Reading a nanobody interface with the recombinase XerC

Target, recombinase XerC from Betaproteobacteria: MENHMLRYLTPEERKRLFKAAGQSNDIYARRDSAIIRGLYFSAERVGEFALMTVGDAEAALADKYHFIPKENRKGGKRDHSVYVTLGLSKALRDLLEIRILITGEEKPAKTAPLLVSRQSTDRPMTVRSIELRLKKWAIAAGLTDKFSPHWLRHTRAIDIMRRSKAADPRGVVKAALGHNSIASTGVYTGVLREDVENTLDDLDRHQGNRITRAELRRRFDRRHNDD

Starting nanobody: QVQLVESGGGLVQAGGSLRLSCTASGRPVHEQFVAWFRQAPGKERDRVSAIGLAQLNLWYHDSVKGRFTISRDNAKNTVYLQMNSLKPEDTAVYYCAAYKSAWVSPRQPYYYWGQGTQVTVSS

The two are predicted to dock like this:
Amino acid sequence: MENHMLRYLTPEERKRLFKAAGQSNDIYARRDSAIIRGLYFSAERVGEFALMTVGDAEAALADKYHFIPKENRKGGKRDHSVYVTLGLSKALRDLLEIRILITGEEKPAKTAPLLVSRQSTDRPMTVRSIELRLKKWAIAAGLTDKFSPHWLRHTRAIDIMRRSKAADPRGVVKAALGHNSIASTGVYTGVLREDVENTLDDLDRHQGNRITRAELRRRFDRRHNDD
Amino acid sequence: QVQLVESGGGLVQAGGSLRLSCTASGRPVHEQFVAWFRQAPGKERDRVSAIGLAQLNLWYHDSVKGRFTISRDNAKNTVYLQMNSLKPEDTAVYYCAAYKSAWVSPRQPYYYWGQGTQVTVSS
Repeated sequence: MENHMLRYLTPEERKRLFKAAGQSNDIYARRDSAIIRGLYFSAERVGEFALMTVGDAEAALADKYHFIPKENRKGGKRDHSVYVTLGLSKALRDLLEIRILITGEEKPAKTAPLLVSRQSTDRPMTVRSIELRLKKWAIAAGLTDKFSPHWLRHTRAIDIMRRSKAADPRGVVKAALGHNSIASTGVYTGVLREDVENTLDDLDRHQGNRITRAELRRRFDRRHNDD
Repeated sequence: QVQLVESGGGLVQAGGSLRLSCTASGRPVHEQFVAWFRQAPGKERDRVSAIGLAQLNLWYHDSVKGRFTISRDNAKNTVYLQMNSLKPEDTAVYYCAAYKSAWVSPRQPYYYWGQGTQVTVSS
């Protein structure tokens, strides 16, 4: 019998997990809560999320897309643009705020890590540290000690499949998670892209202006090449 | 523009308590980061505690954690610093400061400072 088929959260389990860290006034618990929400709403891999800089988070809020270059992705095949819903927007704003509170740095460099190490605020949190902290919150929420951050990504995919009004919910999942089929031509079809945006907005009640994938790549390159 | 007025400082014996108030005008305190700083004679100004836009986003310097509590009353547009178990080394001029979040105005984070209130803890 294969227990790996249960690697997702029910709606009740997700609510308990979000609430477990979110009720604390400990600033690092507040950070962990925002990381949990950020990983769920973005469906990003923890390694991709952990690489986010202050500048990336600010750009994501402004552009309504978090751009992940192929160099930062598992397999490294295609760039991925994560649509910023209301839920993701709130998590990113919380993380920027928490960073200021922890570090006292009101205007950090754009290249500074969004998620800072407790021991050294000029260094990012490691993936292992994120995994360990999220597991502790999962246990506190009454979940299995087998929890890992990829469960949030899988849960988001399942919630999309369950609740999407699109004619092709699998297309929405592939686009939201950055699977190969959508990025193969470098152009996202307007119909499928609109279904992804509408589905994610319907889940999180968000609307916004559209920006091209080429412009997102150009903005990322300028941000990281200009300092 | 934001103007900040501190009050509640004074002389207190070691082990005692004081509550500092920082009353803002011009903008609601729940729309700003507010921090308490202190400066002892001959020392640099140090950040003691801060409160963010979310009501549970609170920060404390290790030297005051467990003894000091920052809070906000939106109806009075005031941020408080409750200081318990005071020690002589807490003696300083205490300043409140406010600024916008970096993500709302990343180009020019603004600090507005009060004039400070003296806290003296006698041994």

The site is mostly helical. It includes the target's Glu97, the hydrophobic Ile100 and Leu101, and Arg30, with loop residues Asn25, Glu106 and Lys107 at its margins. The nanobody reaches it mainly through CDR2 and CDR3, with help from CDR1 and the framework. Both chains are numbered sequentially, without an antibody numbering scheme.

All structures and binding outcomes here are computer predictions, not measurements. Each candidate adds mutations to the baseline, the best design so far, and is compared with it.

We begin with L56S and L58T in CDR2. Both leucines rest against the target's Asn25, and Leu56 also meets its Arg30. For this pair, predicted binding is far lower. No reliable pose emerges, so new contacts cannot be read. Small polar side chains probably cover less of this surface.

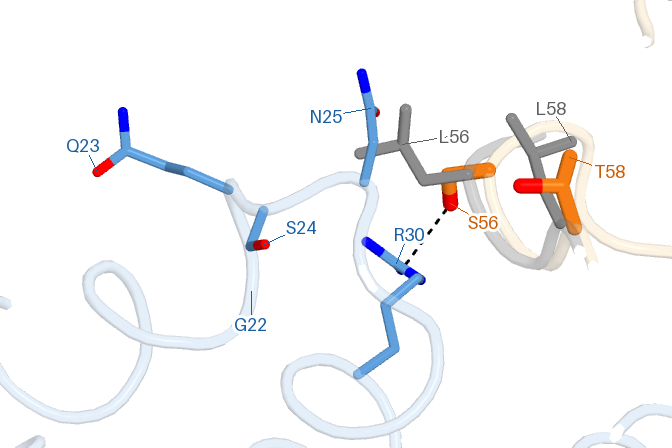
L56S and L58T near target Asn25 and Arg30, with old side chains gray, new ones orange and target residues blue. Each close-up shows one of several predicted models, with close polar atoms joined by dashes; the text follows the consensus of the predictions, so the two can differ.

Next come F33H and P106W. CDR1's Phe33 lies against the target's Glu97, Ile100 and Leu101, while CDR3's Pro106 grazes its Lys107. The mutations leave the modelled hold on the target looser, and the pose uncertain. Histidine may be too polar for that patch, or the loop may miss its rigid proline.

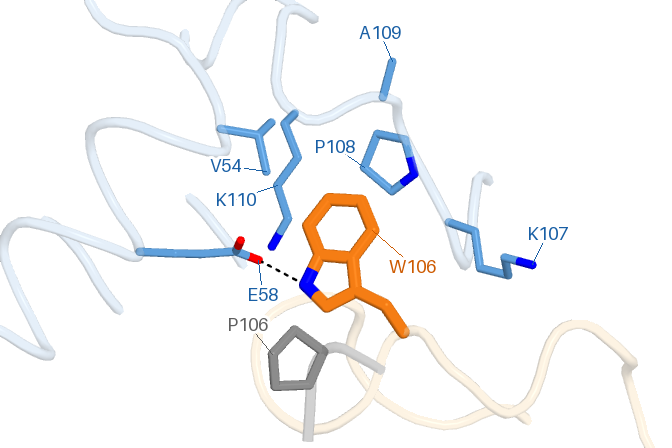
P106W near target Glu58 and Lys107.

F33N changes the same phenylalanine, together with Y111F in CDR3, where tyrosine packs against and hydrogen-bonds to the target's Glu106. This candidate's computed affinity is much lower than the baseline's, with no dependable pose. Plausibly, both changes cost something: asparagine offers little hydrophobic surface, and phenylalanine lacks the bonding hydroxyl.

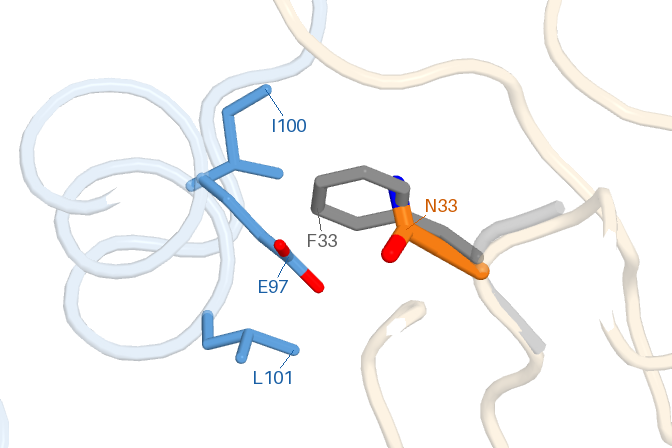
F33N beside target Glu97, Ile100 and Leu101.

N57V is paired with P106W, which again replaces the proline near the target's Lys107. CDR2's Asn57 hydrogen-bonds to the target's Arg30 and Glu97. With these introduced, predicted affinity falls sharply and the placement is unclear. An amide both donates and accepts hydrogen bonds, likely suiting these oppositely charged partners, whereas valine's side chain does neither.

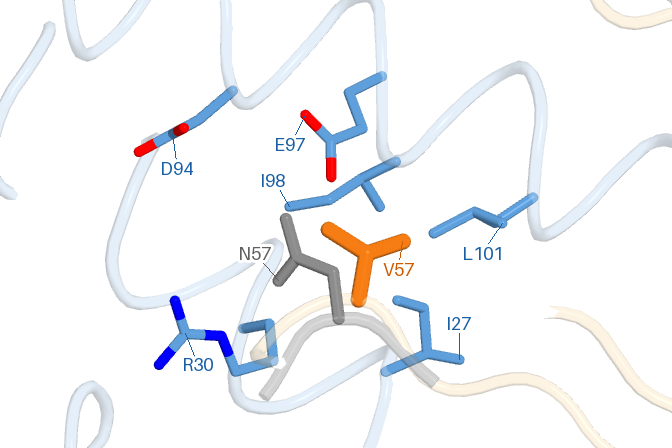
N57V, laid onto the baseline pose, near target Arg30 and Glu97.

Now N57H changes that asparagine alongside L53V. The binder's Leu53 leans on the target's Glu97 and bonds to it through the backbone. If both are applied, binding is expected to drop steeply. The pose is unresolved. Histidine can form hydrogen bonds but may have the wrong geometry, and a branched valine could disturb the backbone.

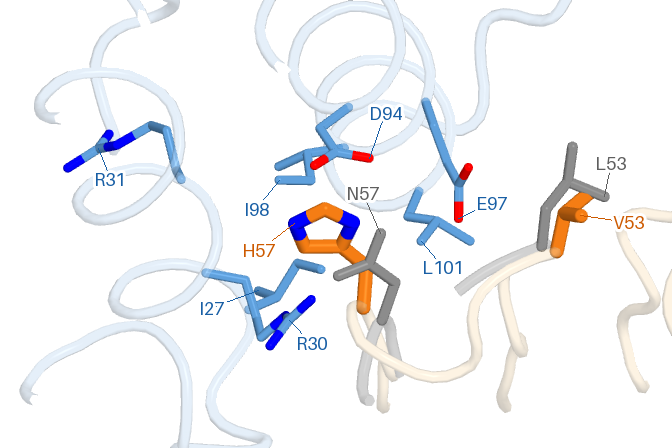
N57H and L53V, laid onto the baseline pose, near target Arg30 and Glu97.

F33A and N57I replace the ring over the target's Ile100 and Leu101 and the amide linking its Arg30 and Glu97. For this candidate, modelled binding is far weaker, without a convincing pose. Lost packing and lost hydrogen bonds are both reasonable explanations.

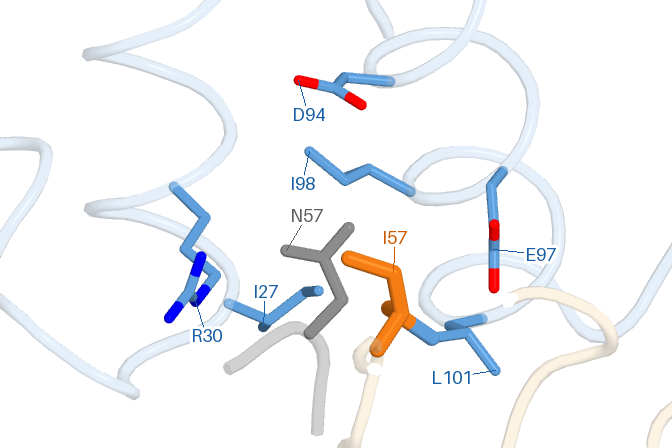
N57I near target Arg30 and Glu97.

Consider A50Q with Y99G. CDR2's Ala50 just brushes the target's Leu101, and CDR3's Tyr99 packs against its Ile100 and Glu106. The pair leaves the predicted grip much looser and the binder's position in doubt. Glutamine may crowd the interface, while glycine removes a side chain and may slacken the loop.

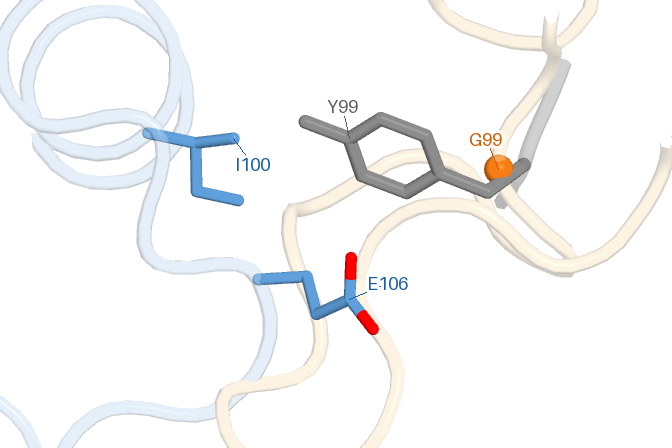
Y99G, laid onto the baseline pose, beside target Ile100 and Glu106.

Y99I changes that tyrosine together with R107K, in CDR3, where the arginine's backbone bonds to the target's Lys107. The candidate's computed affinity appears about the same, and the baseline is kept. Neither new residue makes a lasting contact. The binder's Trp103 gains the target's Ile100 while leaving its Leu61 and Arg93. This shift may compensate, and it suggests that neither original side chain is essential.

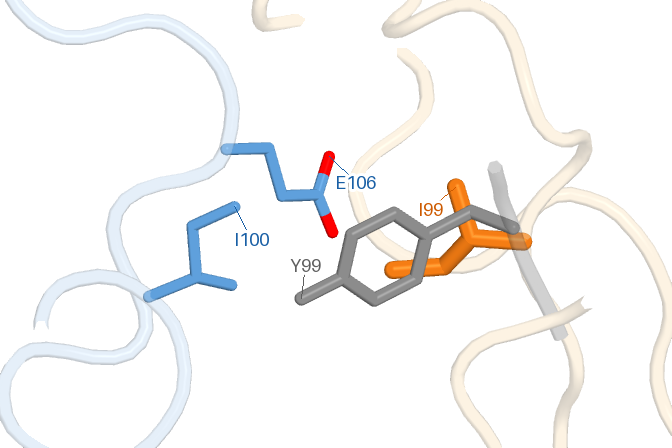
Y99I beside target Ile100 and Glu106.

L58F and R107L alter the leucine on the target's Asn25 and the arginine bonded to its Lys107. With them in place, predicted affinity falls, and no trustworthy pose remains. A ring may fit poorly against Asn25, or leucine may suit the CDR3 position less well than a positive residue.

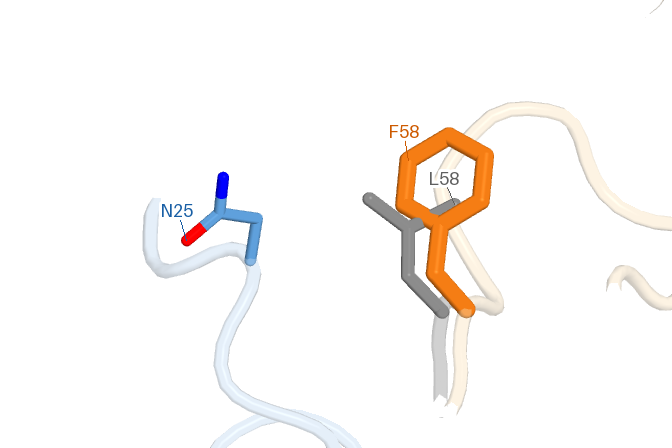
L58F beside target Asn25.

F33Y adds a hydroxyl to the ring facing the target's Ile100 and Leu101. It comes with P109F, replacing a CDR3 proline that rests on the target's Glu106 and Lys107. If both are made, expected binding goes down greatly, with no settled pose. Burying the hydroxyl could be costly, as could reshaping the loop.

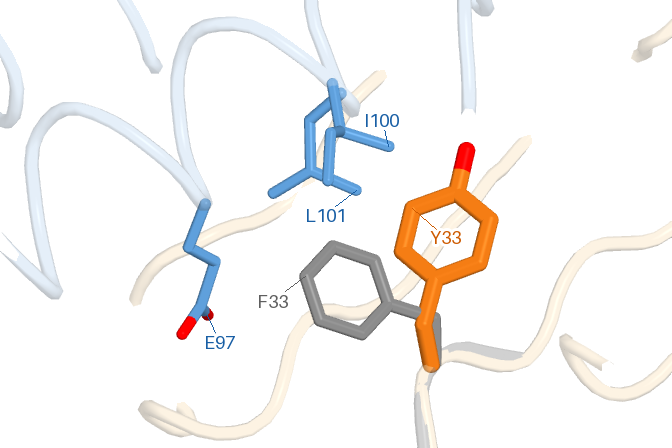
F33Y, laid onto the baseline pose, beside target Glu97, Ile100 and Leu101.

Take G52R and Y111W. CDR2's Gly52 lightly touches the target's Glu97 and Leu101, and Tyr111 is the binder's hydrogen-bond partner for Glu106. For these mutations, predicted binding is far lower and the pose unreliable. Although arginine complements glutamate in charge, there may be no room for it, and tryptophan cannot reproduce tyrosine's hydroxyl.

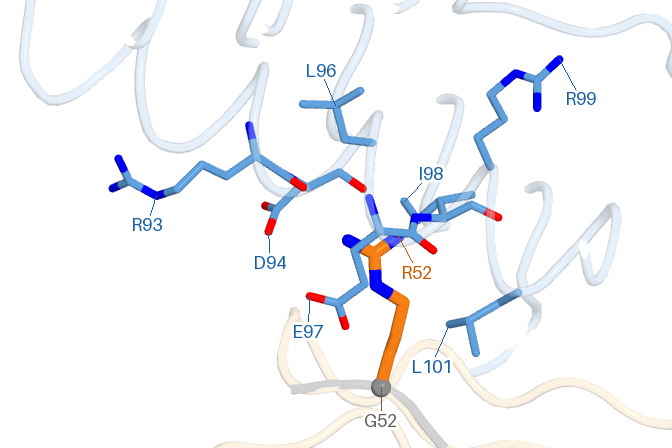
G52R, laid onto the baseline pose, near target Glu97 and Leu101.

F33L and L56W exchange the ring on the target's Ile100 and Leu101 for leucine, and the leucine on its Asn25 and Arg30 for tryptophan. They leave the modelled hold looser, with no clear pose. Tryptophan may be too bulky there, though the two effects cannot be separated.

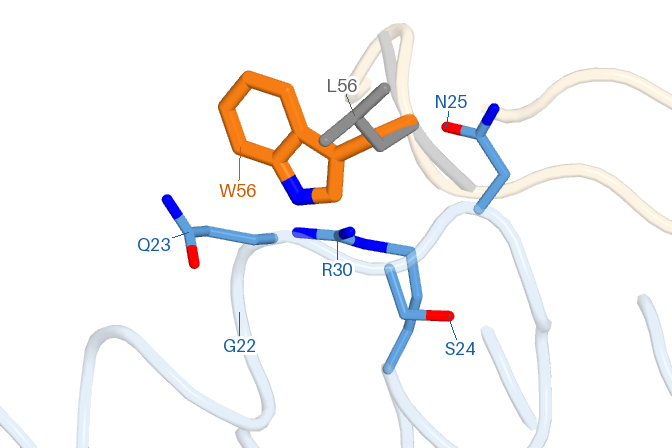
L56W near target Asn25 and Arg30.

S101L and V104L change CDR3 residues that have no stable contact with the target. This candidate's predicted affinity is higher, so it becomes the baseline and both mutations carry forward. The binder's new Leu101 packs against the target's Glu97 and Ile100, while its Leu104 still makes no lasting contact. The binder's Trp59 gains a hydrogen bond to the backbone of the target's Leu101. Meanwhile, its Phe33 and Ala54 lose their contacts with Glu97, and its Arg107 loses the bond to Lys107. The added packing at position 101 is the likeliest benefit, although neither mutation is tested alone.

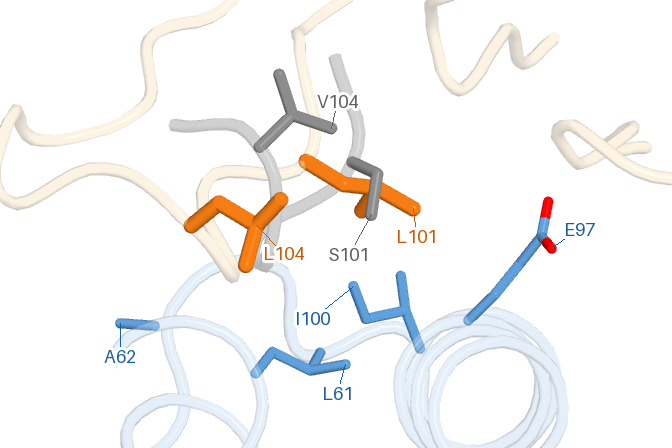
S101L and V104L with target Leu61, Glu97 and Ile100.

On this baseline, A54S accompanies N57I. The binder's Ala54 skims the target's Arg30, Asp94 and Glu97, while its Asn57 bonds to Arg30 and Glu97. With these introduced, computed affinity falls a long way and the pose becomes indeterminate. Every replacement of Asn57 so far accompanies a large loss, which suggests that its amide matters.

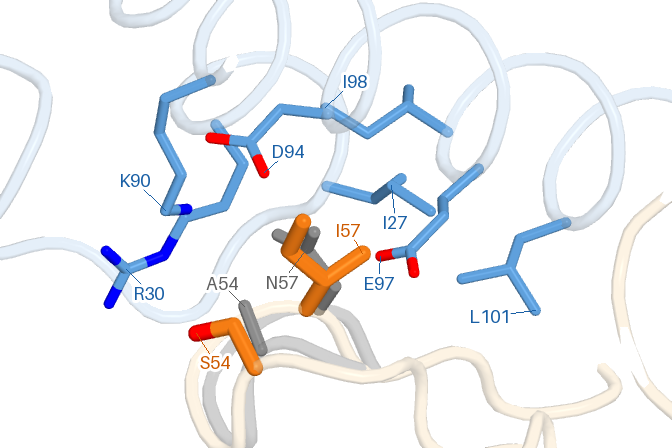
N57I and A54S near target Arg30, Asp94 and Glu97.

F33L now joins Q108P. The binder's Phe33 sits on the target's Ile100 and Leu101, and CDR3's Gln108 barely reaches its Lys107. If both are applied, binding is predicted to rise greatly, and both are kept. Leu33 retains the two hydrophobic contacts, Pro108 has no persistent contact, and the binder's Ala54 regains its backbone bond to Glu97. Proline might stiffen CDR3 favorably, but the contacts do not explain so large a gain. Because F33L also appears in a candidate predicted to be weaker, its effect seems to depend on the accompanying mutations.

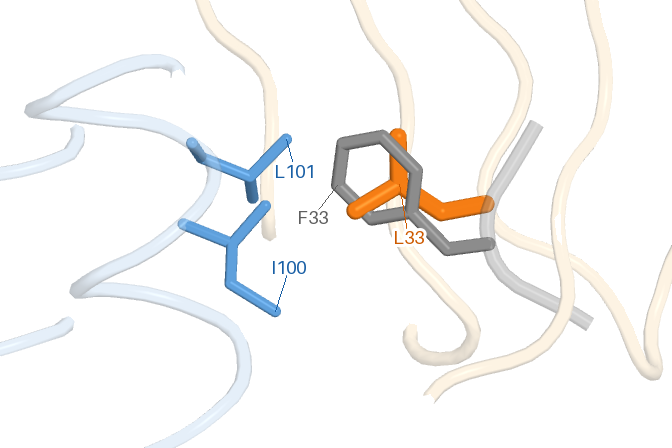
F33L beside target Ile100 and Leu101.

The best design overall carries F33L, S101L, V104L and Q108P. It is predicted to bind far better than the starting nanobody, and its interface is modelled with confidence.

Final nanobody: QVQLVESGGGLVQAGGSLRLSCTASGRPVHEQLVAWFRQAPGKERDRVSAIGLAQLNLWYHDSVKGRFTISRDNAKNTVYLQMNSLKPEDTAVYYCAAYKLAWLSPRPPYYYWGQGTQVTVSS

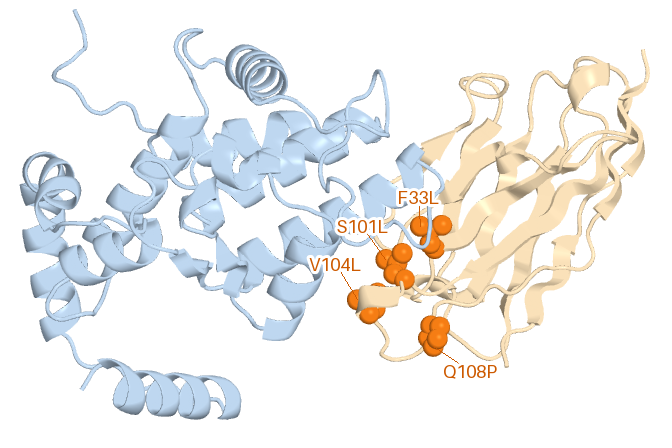
The final complex, with the target pale blue, the binder pale orange and the mutated side chains as orange spheres.

The predictions favor hydrophobic cover for the target's Ile100 and Leu101, supplied by the binder's Leu33, Trp59 and Tyr99, although Tyr99 appears replaceable in some settings. Around the target's Glu97, they favor backbone hydrogen bonds from binder positions 53 and 54, packing from leucines at 53 and 101, and an asparagine at 57 that also reaches Arg30. The binder's Arg47 bonds to the backbone of the target's Leu101.

At the margins, they favor binder leucines at 56 and 58 against Arg30 and Asn25, a large ring at 103 against Glu58, Leu61, Arg93 and Leu96, proline at 109 against Lys107, and tyrosine at 111 to bond with Glu106. They disfavor replacing the binder's Asn57 or Tyr111, placing polar or tiny residues at 33, and adding bulk at 50, 52, 56 or 58. Since every mutation is tested in a pair, these preferences for single positions remain inferences.